Engineer: The target is an acyl-CoA thioesterase from Verrucomicrobiota: MSDERIFQQTITVDKSHIDVNGHVNNVVYVQWMQDVAYAHSSSVGYDNKRLSELGSTWVIRSHFVKYHRPALLGDELIAYTWPGSIKKASALRKYKFVRVKDGATVASGESDWVYIDRNTGRPKAIEDEILSVFAELPADEEP

The starting binder is a nanobody: QVQLQESGGGLVQPGGSLRLSCAASGTTLSNLGMGWYRQAPGKERELVASILRGDKTIYAESVEGRFTISRDNVKNTLYLQMNSLKPEDTAMYYCRDLARESWGQGTQVTVSS

Where do they meet?

Analyst: Mainly on target strands bearing Gln8, Tyr80 and Lys96, and the loop around Val100. The nanobody uses its CDR loops plus framework Tyr37 and Leu47. Numbering is sequential along each chain, not an antibody scheme. All structures and outcomes here are model predictions, and experiments might disagree.

Engineer: Do Leu32→Lys in CDR1 and Lys56→Arg in CDR2 make a better or worse binder?

Analyst: A far worse one, as predicted, with no reliable placement. Leu32 originally rests against target Ile6 and Tyr80, its backbone hydrogen-bonding to Gln8 and Tyr80, while Lys56 grazes target Thr10. Losing that hydrophobic anchor may matter, but neither mutation is isolated. The start remains the reference.

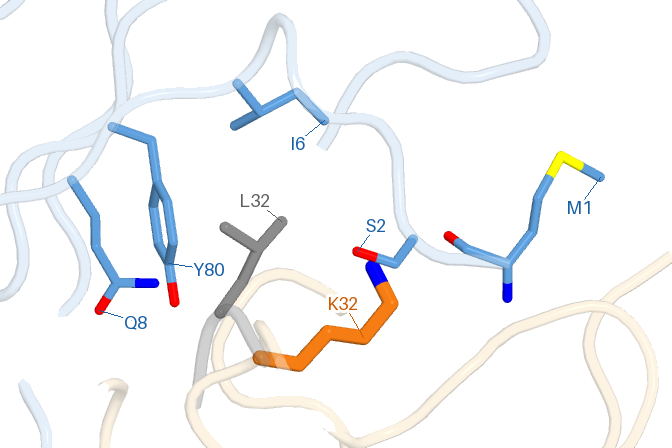
Leu32→Lys overlaid on the earlier pose near target Ile6, Gln8 and Tyr80, with the old side chain gray, the new orange and target residues blue. The close-ups each come from a single predicted structure, whose polar contacts are dashed; the text follows the consensus of the predictions, so the two can differ.

Engineer: With Gly26→Met and Thr27→Val in CDR1, does it attach better?

Analyst: No, predicted attachment is about as before. Neither position holds a lasting contact before or after, though binder Leu52 gains one with target Ile78. The reference stands.

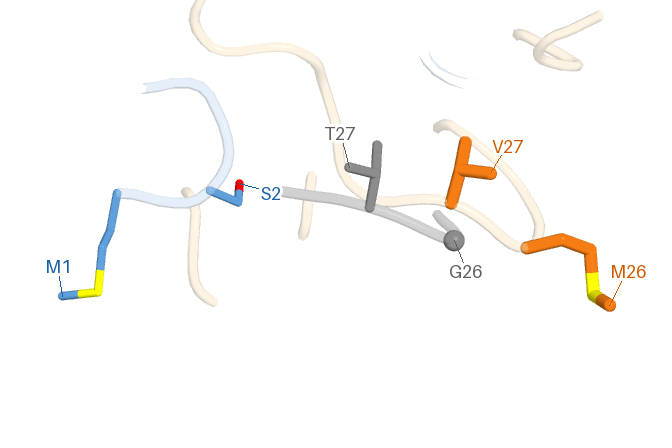
Gly26→Met and Thr27→Val beside target Met1 and Ser2.

Engineer: Does Arg100→Phe in CDR3 sacrifice binding strength?

Analyst: No, predicted strength improves. Arginine only skims target Glu141, Glu142 and Pro143, whereas phenylalanine settles against Met1, Glu142 and Pro143. Despite the nearby acids, a broad nonpolar ring seems to suit these chain ends better than a flexible cation. This becomes the reference.

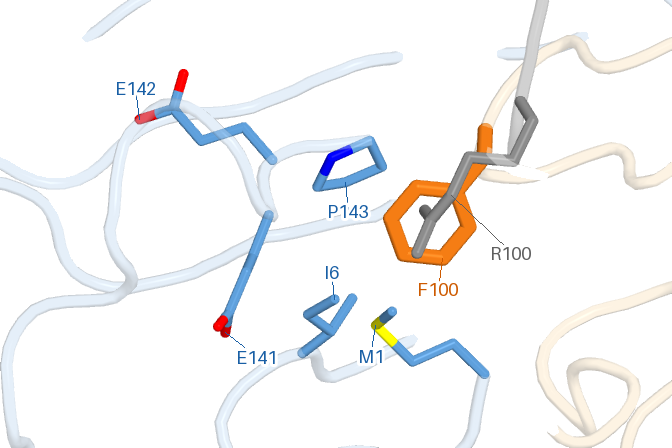
Arg100→Phe with target Met1, Glu142 and Pro143.

Engineer: What do Leu29→Val in CDR1 and Phe100→Leu do to affinity?

Analyst: They sharply reduce predicted affinity, leaving the binding mode uncertain. Leu29 only brushes target Met1, so losing the ring against Pro143 is a plausible cause, though the pair cannot be separated.

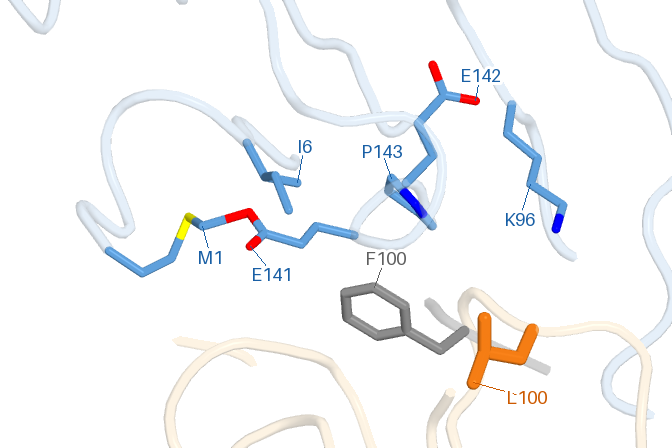
Phe100→Leu with target Met1, Glu142 and Pro143.

Engineer: Is the binder better or worse with Leu32→His and Phe100→His?

Analyst: Far worse in the prediction, and it finds no convincing position. Histidine is more polar than either residue, so it may weaken packing at target Ile6, at Met1 and Pro143, or both. Phe100 stays.

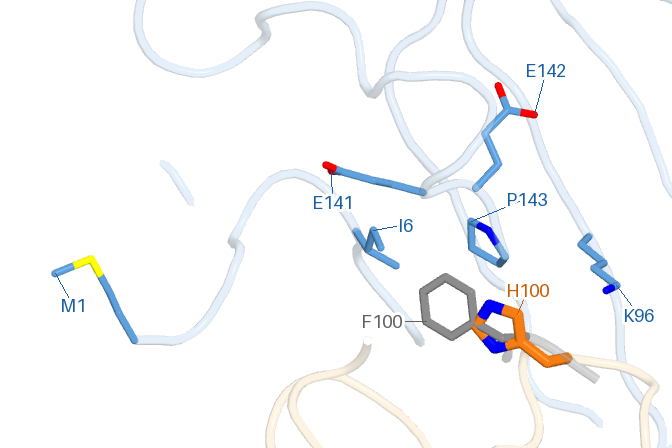
Phe100→His with target Met1, Glu142 and Pro143.

Engineer: Does Lys56→Gln improve attachment?

Analyst: No, it is predicted to attach far less well. Both residues merely graze target Thr10, so contacts don't explain this. Removing a positive charge near target Glu76 might.

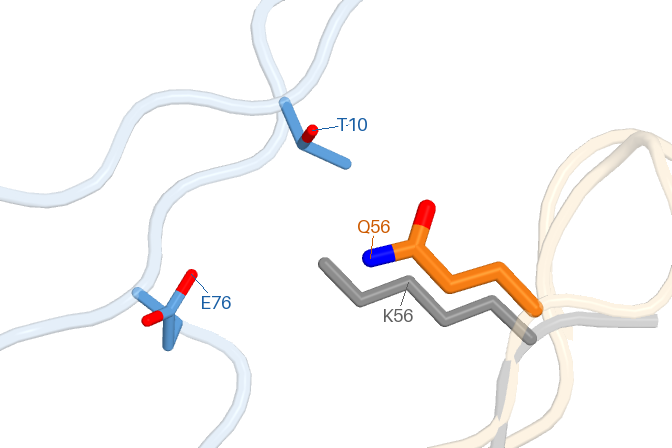
Lys56→Gln near target Thr10 and Glu76.

Engineer: Do Lys56→Ile and, in CDR3, Leu98→Ile cost strength?

Analyst: Yes, a great deal of predicted strength, and no dependable arrangement emerges. The design removes that charge again and reshapes the residue lying against target Val98. Either could be responsible.

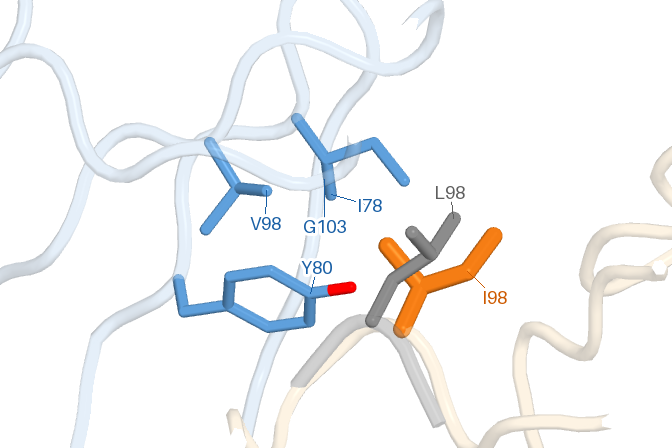
Leu98→Ile with target Ile78, Tyr80 and Val98.

Engineer: How do Gly33→Phe in CDR1 and Leu52→Met in CDR2 affect affinity?

Analyst: Predicted affinity falls steeply, without a trustworthy docking position. In the reference, Gly33 lightly touches target Tyr80, and Leu52 skims Thr10 and Ile78. A ring may not fit where glycine sits, though methionine could contribute.

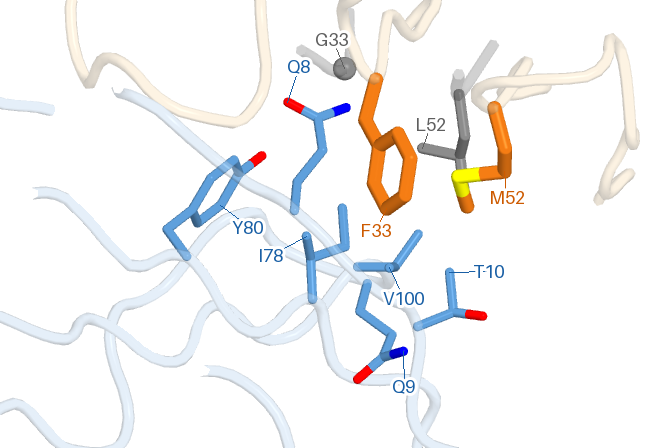
Gly33→Phe and Leu52→Met near target Thr10, Ile78 and Tyr80.

Engineer: Is Leu98→Ile alone better or worse?

Analyst: Far worse, by prediction. Isoleucine keeps the contact with target Val98 and adds Ile78, so the contacts offer no explanation. Perhaps branching next to the backbone strains CDR3. Leu98 stays.

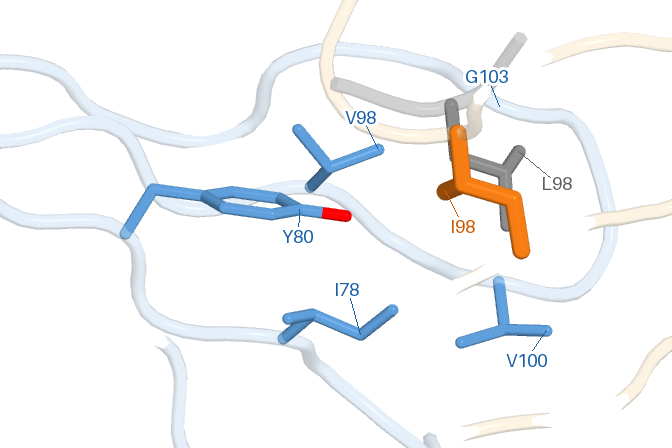
Leu98→Ile alone, with target Ile78 and Val98.

Engineer: With Phe100 present, do Leu32→Lys and Lys56→Arg improve attachment?

Analyst: Yes, it is predicted to attach better. Arg56 forms a salt bridge with target Glu76, while Lys32 gives up leucine's contacts and only brushes Gln8. The binder's Gly33 backbone now hydrogen-bonds to target Gln8, its Ile58 meets Glu76 and its Leu98 reaches Val100, although Leu47 loses a backbone bond to target Lys101.

This same pair fares badly with Arg100, so Phe100 may supply the anchoring that makes Leu32 dispensable. This is the new reference.

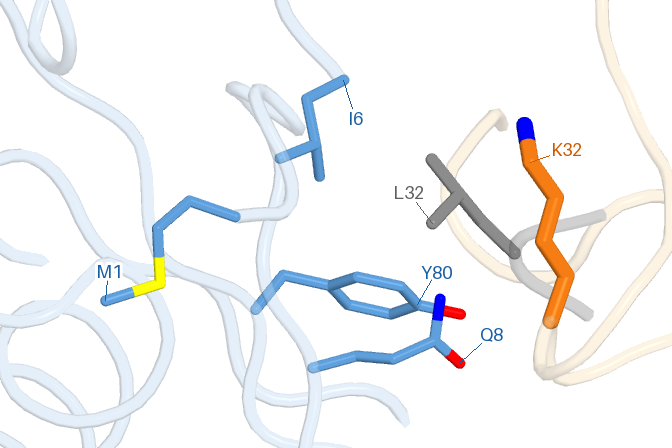
Leu32→Lys with target Ile6, Gln8 and Tyr80.

Engineer: Does Ile58→Asn in CDR2 give up strength?

Analyst: Yes, a large amount in the model. Isoleucine leans against target Glu76, which asparagine hardly reaches. Binder Asn31 gains a backbone bond to target Gln8, but Leu52 and Leu98 lose their hold on target Ile78 and Val100. Nonpolar bulk here probably supports the neighboring packing.

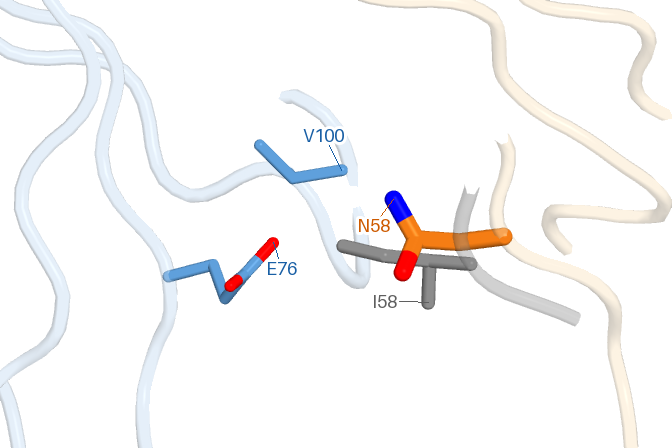
Ile58→Asn near target Glu76 and Val100.

Engineer: What happens to affinity with Arg53→Leu and Ile58→Leu, both in CDR2?

Analyst: It is predicted to drop. Arg53 skims target Phe7, Gln8 and Thr10, whereas Leu53 lies against Gln8. Leu58 keeps target Glu76 and adds Val100. The added packing doesn't explain a decline; lost charge or altered shape might. The reference holds.

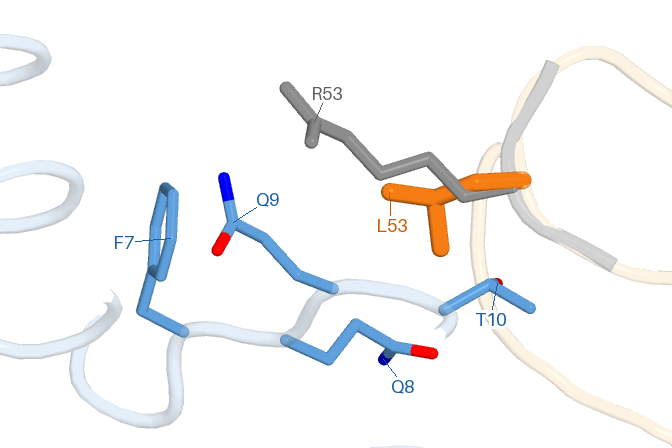
Arg53→Leu with target Phe7, Gln8 and Thr10.

Engineer: Do Arg53→Lys and, in CDR3, Glu101→Ser make it better or worse?

Analyst: Better, as predicted. Lys53 both rests against target Gln8 and hydrogen-bonds to its backbone, which leucine's side chain cannot do. Ser101 replaces glutamate's salt bridge to target Lys96 with a hydrogen bond and loses the bond to Thr105. Neither mutation earns separate credit, and both enter the reference.

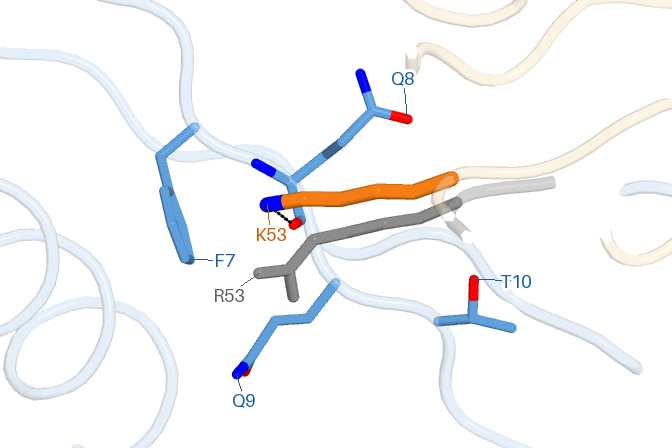
Arg53→Lys with target Phe7, Gln8 and Thr10.

Engineer: Does it attach better after Gly26→Asn and Lys32→Ser?

Analyst: No, less well in the prediction. Both positions lose light contact with target Asp3, though Ser32 still grazes Gln8 and binder Asn31 gains a backbone bond there. Lysine's attraction to the aspartate, or glycine's flexibility, may be missed. The reference is unchanged.

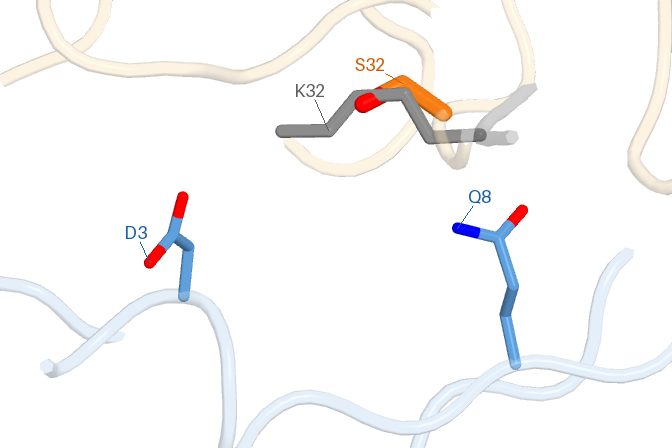
Lys32→Ser near target Asp3 and Gln8.

Engineer: Does Thr28→Ile in CDR1 sacrifice strength?

Analyst: No, predicted strength is preserved. A faint touch on target Asp3 becomes one on Met1, suggesting a peripheral position. Thr28 stays.

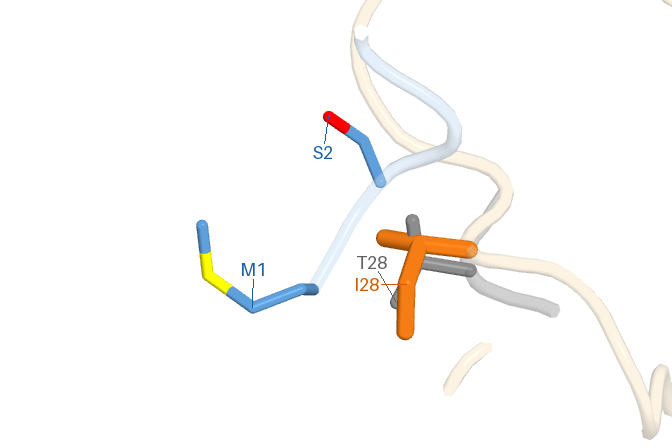
Thr28→Ile beside target Met1 and Ser2.

Engineer: What do Arg56→Thr and Ile58→Tyr do to affinity?

Analyst: They greatly reduce predicted affinity. Thr56 loses the salt bridge to target Glu76, and Tyr58 contacts Val100 instead of Glu76. Binder Leu52 also gains target Val100, but Tyr37 loses Val100 and Asp102, and Arg96 loses its packing against target Gly103. The missing charge, the bulky ring or both may unsettle the interface.

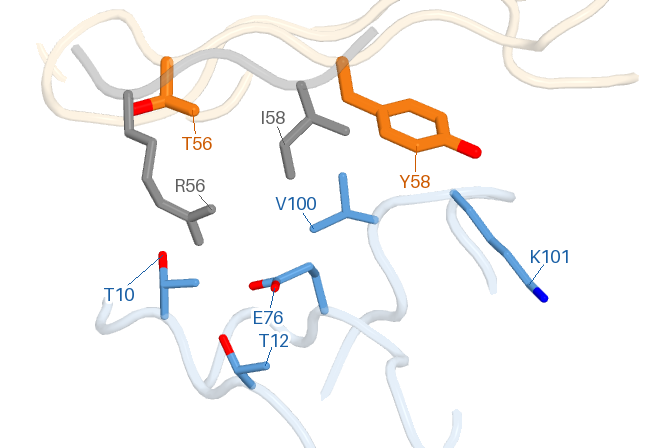
Arg56→Thr and Ile58→Tyr near target Glu76 and Val100.

Engineer: Which design is best overall?

Analyst: The one carrying Leu32→Lys, Arg53→Lys, Lys56→Arg, Arg100→Phe and Glu101→Ser, predicted to bind far better than the start, with a confidently modelled interface: QVQLQESGGGLVQPGGSLRLSCAASGTTLSNKGMGWYRQAPGKERELVASILKGDRTIYAESVEGRFTISRDNVKNTLYLQMNSLKPEDTAMYYCRDLAFSSWGQGTQVTVSS

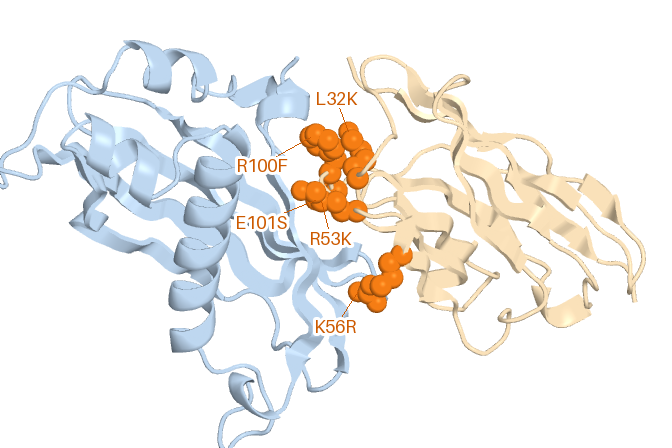
The final complex, with the target pale blue, the binder pale orange and the changed side chains as orange spheres.

Engineer: What does this target want from a binder?

Analyst: The predictions favor phenylalanine at binder position 100 against target Glu142 and Pro143, and leucine at 98 against Ile78, Val98 and Val100. At target Glu76 they favor a positive charge from position 56 and isoleucine at 58. Binder Lys53 and the Gly33 backbone hydrogen-bond to target Gln8, while Ser101 and the Ala99 backbone bond to target Lys96. Binder Tyr37, Leu47 and Arg96 hold the target loop from Val100 to Gly103, though none is tested by mutation.

The predictions disfavor a neutral residue at 56, asparagine at 58 and isoleucine at 98. Bulk at 33 and replacing Phe100 also look risky, on paired evidence only. Positions 26 to 28 offer little gain, and lysine at 32 is favored only in combination with Arg56 and Phe100.